# Fitting a minibinder to a DUF1735 protein

The target is a DUF1735 domain-containing protein from Bacteroidales, possibly just one domain of it. Its binding site is a face of beta strands bordered by loops and helical segments.

Target sequence: MKKLLLFILSSFMLVSCSLQSEADMSPQISFYDITINGESTTGQSGILVEDTLRMTVALQGYYHELTELVIVSEDDFVEFSFDESFQSSDWFASEITTSGTRKFIFKSGIKTCVIPIQVVGIQKKQQAVELNFSLQSQSSAKGDYNPRKIDFAFTVSEQAEE

Starting minibinder, 93 residues: EVHVNLYFKDKKDPKKFEKEAIEKVKEIEKKYGDKDVILNVFLVNASEEIFEIMKKVLEDFTKTFNFGYFVSLIDKKGKATKSDHKPKKPKHN

Structure prediction before any mutation:
């Protein structure tokens, strides 16, 4: 039984290696330092209208330069911005923003970027609000791995009346 | 292939950081040691000494756990001022 389980795991690892080389590594997106009004959270609680959610978005291209970042926010319910300390012109050659969709083209030579963002709740929504991230690199990876797409979801609620 | 992230911010004490880093990599080995792992480490607002400690910890663990790694030293503005990587060893049955 244990020998069979070890064999299955070994076969899985071999399949993973044969599907993608390190030179084809797709980009990754991850989130850290999540706070609501300056208080640390595990990211499971929602925010109230007028609350500020802050987090750090880490972008990793590994062996490949990053080429494009797309951030979509639901602007009827939240107001998205970069933290004031973030100088987007240091990282992006161009930026196009249309109706909650923000497309950034990276300057050359950038493989790793760490971005502090903030989101202010402006209107209650019955369903969760999403931030959608799409990160593209020079990797030749195919399918859902380049661009890497990931969502961050949270609720926006009204404060209770006195 | 499993991508695992470690994020350390404002780590200033080398001895305390080394202990924390060892504990975190040990947890990853326990959870993912039978998988094909790429370990990605962000060291935000830290010193070059902390960067070198992280690399040493990772190198020591590669002796018993086959993984590739990337380590990035990130300043307060989000810029990677120093980075290093090691690919996982391509081993066959």
């Amino acid at each position: 039984m244990k020998k069979l389980l070890l064999f299955i795991l070994s076969s899985f690892m071999l399949v993973s290696c044969s599907l993608q080389s390190e030179a084809d590594m797709s980009p990754q997106i991850s989130f850290y330092d999540i706070t609501i009004n300056g208080e640390s959270t595990t990211g499971q609680s929602g925010i109230l209208v007028e609350d500020t959610l802050r987090m750090t978005v880490a972008l990793q291209g590994y062996y490949h330069e990053l080429t494009e970042l797309v951030i979509v926010s639901e602007d009827d319910f939240v107001e998205f911005s970069f933290d004031e300390s973030f100088q987007s012109s240091d990282w992006f050659a161009s930026e196009i923003t249309t109706s909650g969709t923000r497309k950034f083209i990276f300057k050359s030579g950038i493989k790793t970027c760490v971005i502090p963002i903030q989101v202010v709740g402006i209107q209650k929504k019955q369903q969760a609000v999403e931030l959608n991230f799409s990160l593209q690199s020079q990797s030749s990876a195919k399918g859902d791995y380049n661009p890497r797409k990931i969502d961050f979801a949270f609720t926006v609620s009204e404060q209770a009346e006195e | 292939e499993v991508h695992v992230n470690l994020y350390f911010k404002d780590k200033k004490d080398p001895k305390k950081f080394e202990k924390e880093a060892i504990e975190k990599v040990k947890e990853i080995e326990k959870k993912y040691g039978d998988k094909d792992v790429i370990l990605n480490v962000f060291l935000v607002n830290a010193s070059e000494e902390i960067f070198e400690i992280m690399k040493k910890v990772l190198e020591d663990f590669t002796k018993t756990f086959n993984f590739g790694y990337f380590v990035s030293l990130i300043d307060k503005k989000g810029k990677a001022t120093k980075s290093d990587h090691k690919p996982k060893k391509p081993k066959h049955n």

The binder meets this site mostly through its own strands. Its H3, I38 and F70 gather around target Y62, its F42 and I74 rest on the target's strands, and its Y7 and K9 engage target D33.

All structures here are computed, and each change in binding is a prediction rather than a measurement. Every trial makes one swap in the incumbent, the best binder design so far.

## The binder's strands

What does F70M do on the third strand?

Prediction: It gives a poorer predicted binder. Phenylalanine lies against target M25, Y62 and Y63, whereas methionine keeps the tyrosines but loses M25 as the pose shifts. A flexible chain probably fills this patch less well than a flat ring.

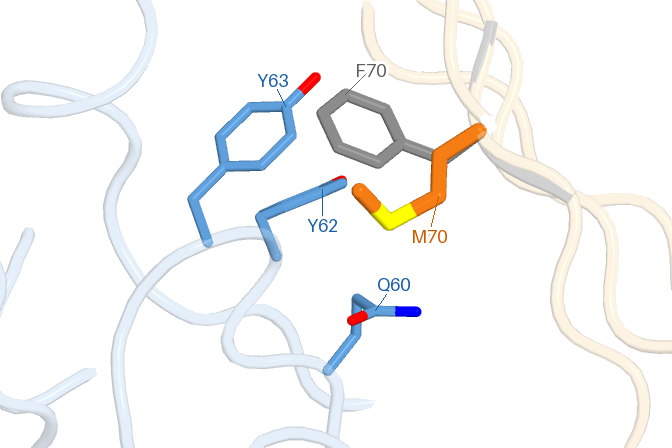
F70M near target Q60, Y62 and Y63, with the old binder laid onto the new pose, the old side chain gray, the new one orange and target residues blue. Here and below, any dashes link polar atoms that lie close in one sampled model; a bond that most other predictions lack is treated as absent in the text.

How does I74N fare, farther along that strand?

Prediction: It is expected to hurt badly. Asparagine still meets target V114, but binder N40 trades its hydrogen bond with target Q60 for one with Y62, and binder F42 loses target T112. A polar amide may sit poorly against valine, unsettling the neighboring strand.

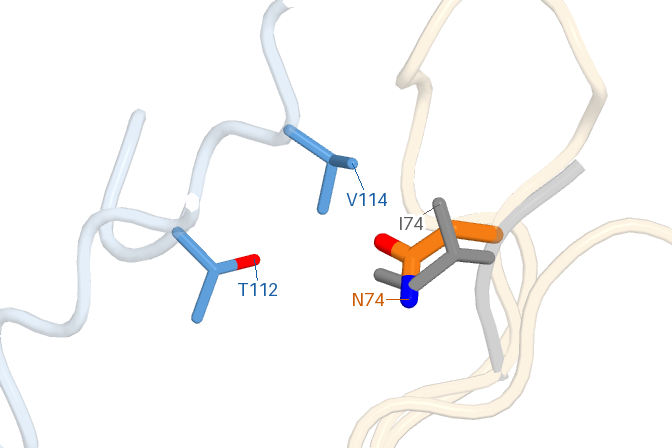
I74N beside target T112 and V114.

What comes of I38L on the second strand?

Prediction: The variant is inferior by the score. Leucine touches target M25 and Y62 just as isoleucine does, yet the pose moves and binder F70 loses target M25. Relocating a side-chain branch may be enough to disturb a neighbor's fit.

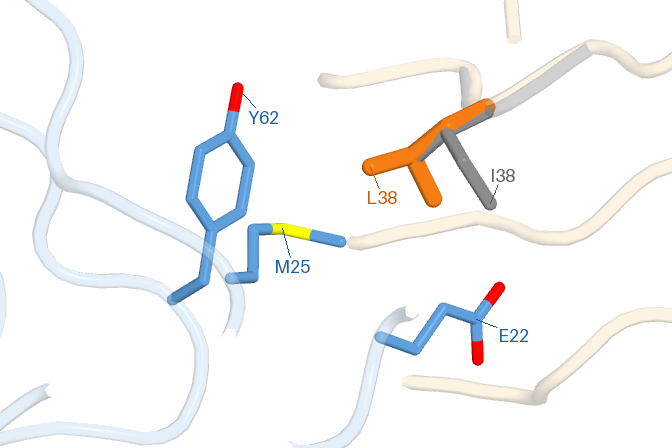
I38L near target E22, M25 and Y62, with the old binder overlaid on the new pose.

What happens with N5E on the first strand?

Prediction: This is a much poorer predicted binder. Asparagine only grazes target S30 and Y32, and glutamate adds equally faint contact with Q28 and Y62. These contacts do not explain so large a drop, though confining a charge without a partner could be costly.

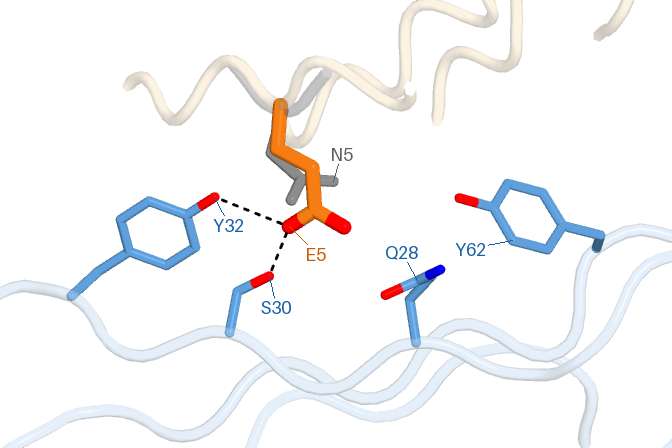
N5E among target Q28, S30, Y32 and Y62.

Where does F42I, on the second strand, leave the design?

Prediction: It is far inferior by the score. Phenylalanine rests on target A58 and T112, while isoleucine scarcely reaches A58. The backbone hydrogen bond between binder G78 and target V114 also disappears. Alanine's small side chain probably leaves room that a ring fills well.

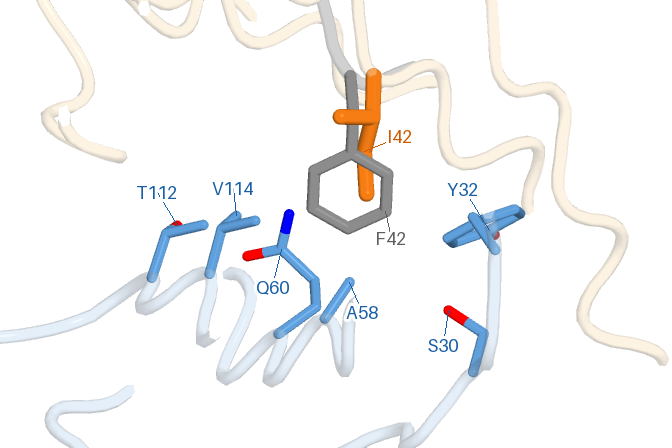
F42I facing target Y32, A58, Q60, T112 and V114.

## A binder loop and the first two strands

What is the effect of D34A, in a loop?

Prediction: The score is essentially unchanged. Neither aspartate nor alanine makes lasting contact with the target, so removing the charge has little apparent bearing on the interface.

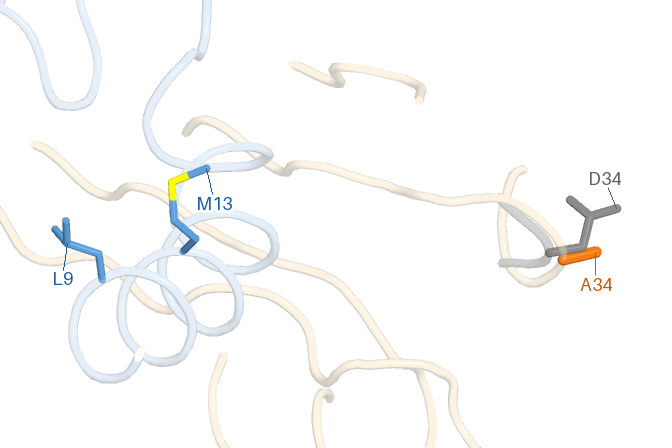
D34A with target L9 and M13.

How does H3F, on the first strand, compare?

Prediction: It is an equivalent predicted binder. Histidine touches target Q28 and hydrogen-bonds to Y62. Phenylalanine gives up those interactions but lies against target M25 and Y62, while binder F42 gains target Y32. The added nonpolar contact may offset the lost bond.

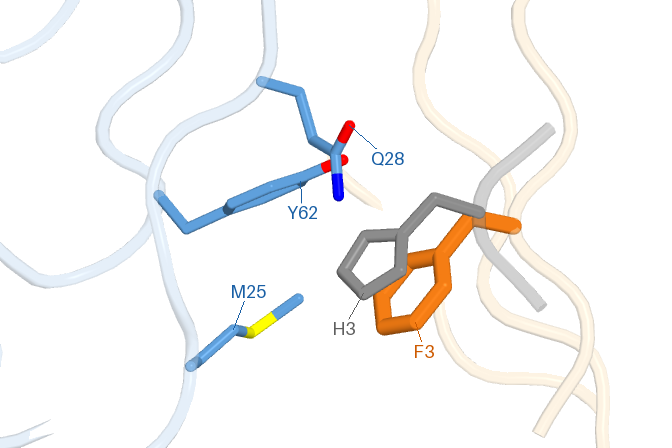
H3F beside target M25, Q28 and Y62.

What about F42L on the second strand?

Prediction: The swap is expected to hurt greatly. Leucine contacts target Y32 and Q60 instead of A58 and T112. Binder H3 also lets go of target Y62, and binder N40 no longer nestles against target Q60. Hydrophobicity alone seems insufficient at position 42.

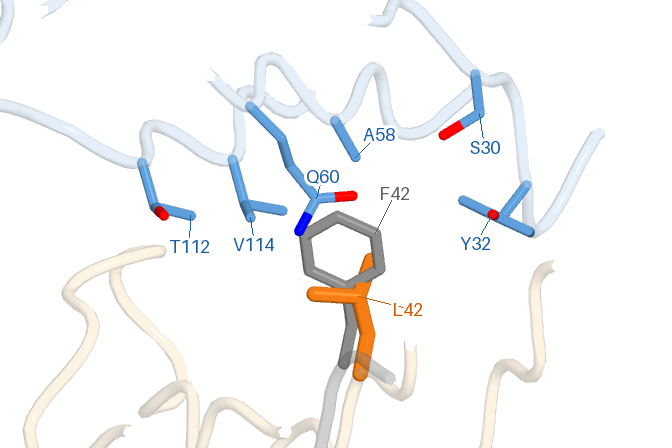
F42L among target Y32, A58, Q60 and T112.

And F42Q at the same position?

Prediction: Glutamine makes a far poorer predicted binder. It hydrogen-bonds to target T112, and binder N5 gains a bond to target S30. However, the ring's packing is gone, as is the backbone bond from binder G78 to target V114. The new polar contacts apparently cannot repay those losses.

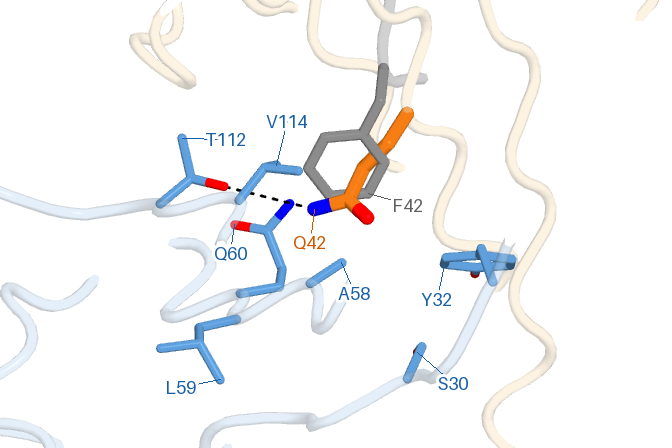
F42Q near target S30, A58, T112 and V114.

Back in the loop, what does D34K do?

Prediction: It is expected neither to help nor to hurt. Lysine, like aspartate, finds no stable partner on the target. Negative, neutral and positive side chains all fare similarly here.

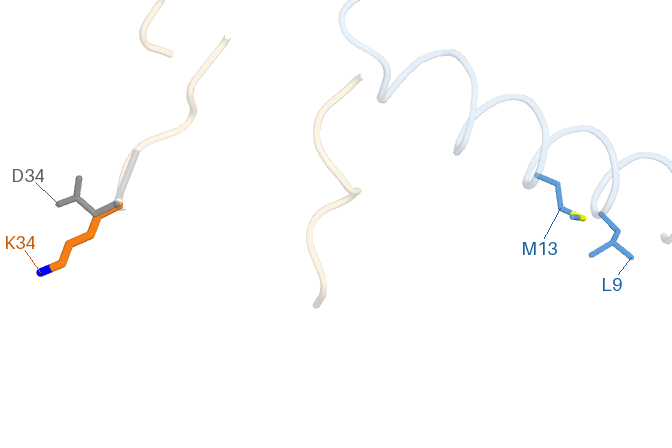
D34K with target L9 and M13.

How does the second strand take I38R?

Prediction: The variant is about level by the score. Arginine keeps target M25, leaves Y62 and forms a salt bridge with E22. Binder F42, F70 and A80 gain contact with target Y32, Q60 and T112, respectively, while binder H3 loses target Y62 and binder N40 loses packing against target Q60. Gains and losses seem to cancel, and the starting design remains the incumbent.

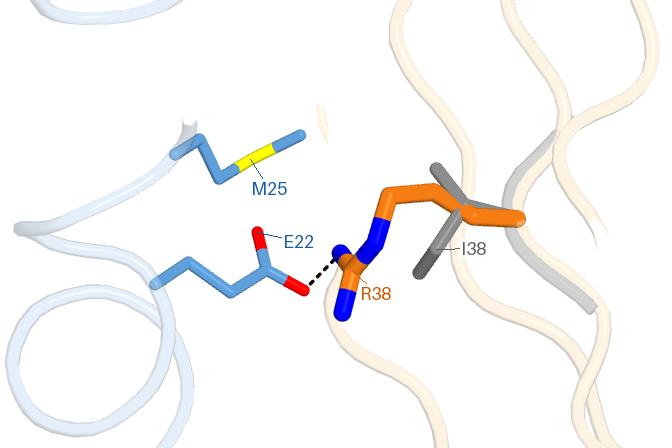
I38R near target E22 and M25, with the old binder overlaid on the new pose.

## The loop between the third and fourth strands

What follows from G78W in this loop?

Prediction: It yields a better predicted binder and becomes the incumbent. Glycine offers a backbone hydrogen bond to target V114. Tryptophan instead spreads across target T56, S85, F86, V114 and P116 and hydrogen-bonds to S85. Binder K79 also gains a salt bridge with target D90. The broad indole ring probably helps by covering a largely nonpolar surface beyond glycine's reach.

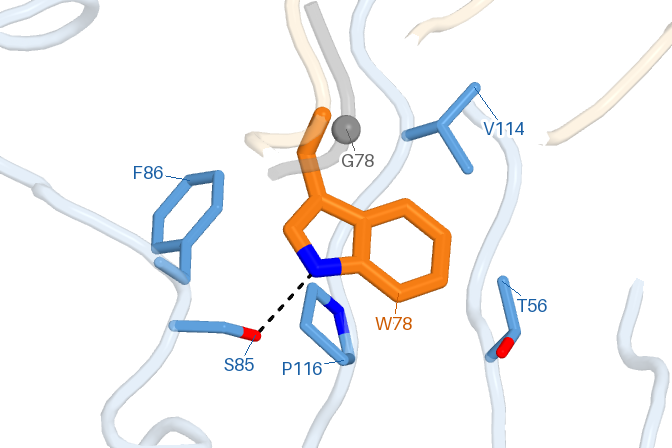
G78W with target T56, S85, F86, V114 and P116, the old binder overlaid on the new pose.

With W78 in place, what does the adjacent K79R do?

Prediction: Little change in binding is expected, and lysine stays. The pose shifts, and arginine retains contact with target W91 but loses D90. That salt bridge therefore seems to contribute little, perhaps because water competes for the charges.

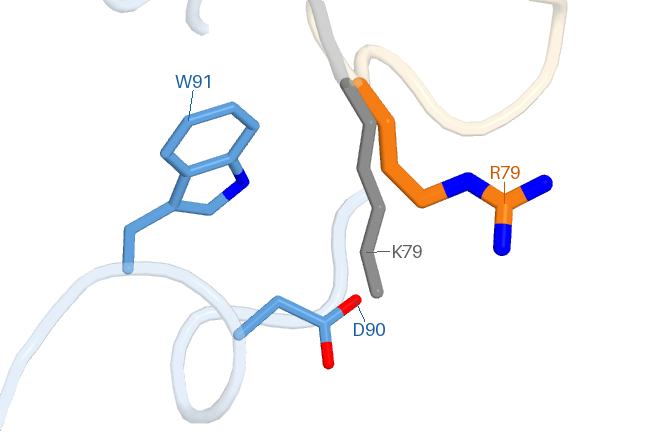
K79R beside target D90 and W91, with the old binder overlaid on the new pose.

## Around the target's paired tyrosines

What does F70D mean for the third strand?

Prediction: It is far inferior by the score. No reliable pose emerges, so the new contacts cannot be described. A small, charged aspartate is plausibly a poor substitute for a ring among target M25, Y62 and Y63.

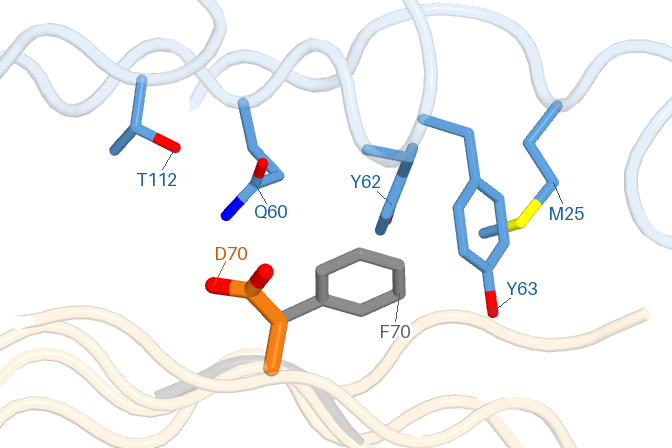
F70D laid onto the earlier design's pose, near target M25, Y62 and Y63.

How does F70L fare there?

Prediction: Leucine, too, is expected to hurt severely. Like methionine, it keeps target Y62 and Y63 but loses M25. Taken together, the swaps suggest that this position benefits from an aromatic ring's size and shape.

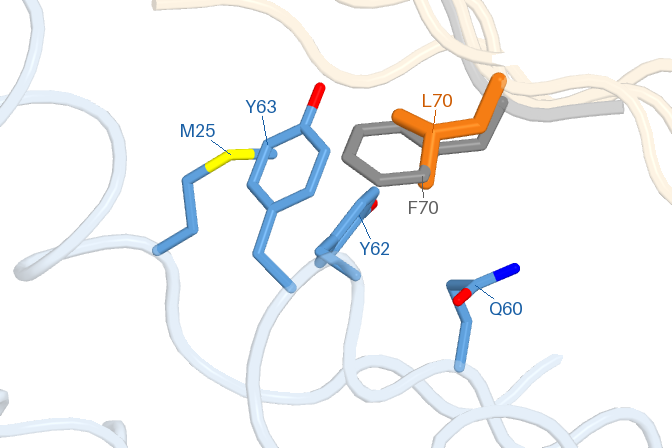
F70L facing target M25, Q60, Y62 and Y63.

What does H3R do on the first strand?

Prediction: It is superior by the score and joins G78W in the incumbent. Histidine leans on target Y62 and hydrogen-bonds to it. Arginine lies along target M25, Q28 and Y62 and forms hydrogen bonds with S26, including its backbone. Binder F42 gains target Y32, while binder N40 loses target Y62. Arginine's reach and hydrogen-bond donors, which phenylalanine lacks, may outweigh repulsion from nearby target R148.

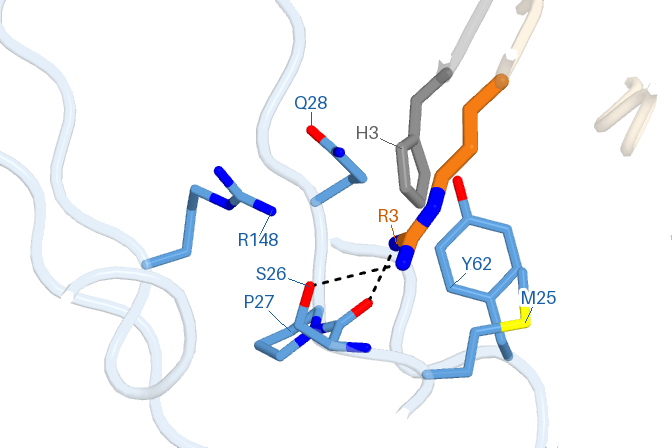
H3R among target M25, S26, Q28, Y62 and R148.

## Across the target's strands

What results from I74T on the third strand?

Prediction: It is a comparable predicted binder, and isoleucine stays. Threonine only skims target V114, where isoleucine sits snugly. Both branch at the beta carbon and suit strands, unlike asparagine, so shape may matter more than close contact. The asparagine trial uses an earlier incumbent, however, which limits the comparison.

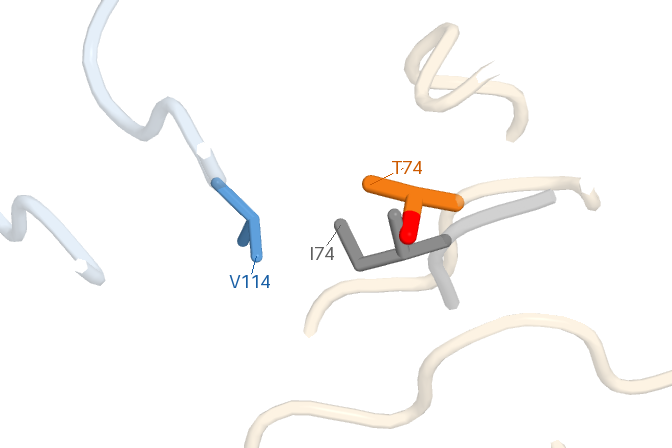
I74T beside target V114.

How does N5K play out on the first strand?

Prediction: It is expected to hurt. Asparagine brushes target S30, Y32 and Y62, while lysine forms a hydrogen bond to S30. Yet binder R3, I38 and F42 lose target Q28, Y62 and Y32, respectively. The longer, charged chain may disrupt more than its bond supplies.

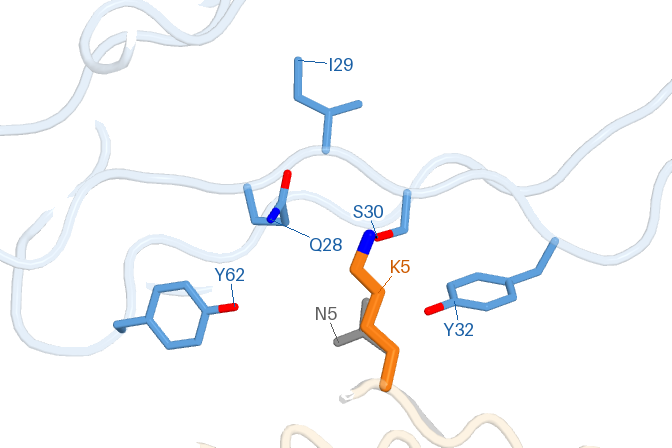
N5K near target Q28, S30, Y32 and Y62.

## The whole interface

The best design is H3R+G78W, a far better predicted binder than the start, with a confidently modelled interface.

Final sequence: EVRVNLYFKDKKDPKKFEKEAIEKVKEIEKKYGDKDVILNVFLVNASEEIFEIMKKVLEDFTKTFNFGYFVSLIDKKWKATKSDHKPKKPKHN

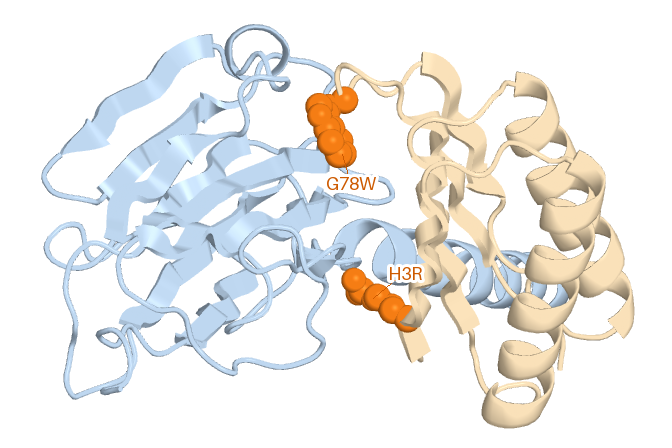
The final complex, with the target pale blue, the binder pale orange and the H3R+G78W side chains as orange spheres.

The predictions favor aromatic side chains on the target's nonpolar patches. Binder F42 covers target Y32, A58, T112 and V114, binder F70 meets target Y62 and Y63, and binder W78 reaches the surface around target F86, W91 and P116. At binder position 3, they favor arginine, which both lies along the surface and bonds to target S26.

The modelled interface also retains polar links from binder Y7 and K9 to target D33, and from binder N40 to target Q60, though no trial swaps these residues. There is some latitude in the binder: isoleucine or arginine at 38, isoleucine or threonine at 74, lysine or arginine at 79, and any of the tested residues at 34.

The predictions argue against replacing the binder's rings at 42 or 70 with aliphatic or polar chains, placing leucine at 38 or asparagine at 74, and exchanging the small, neutral N5 for a longer, charged residue.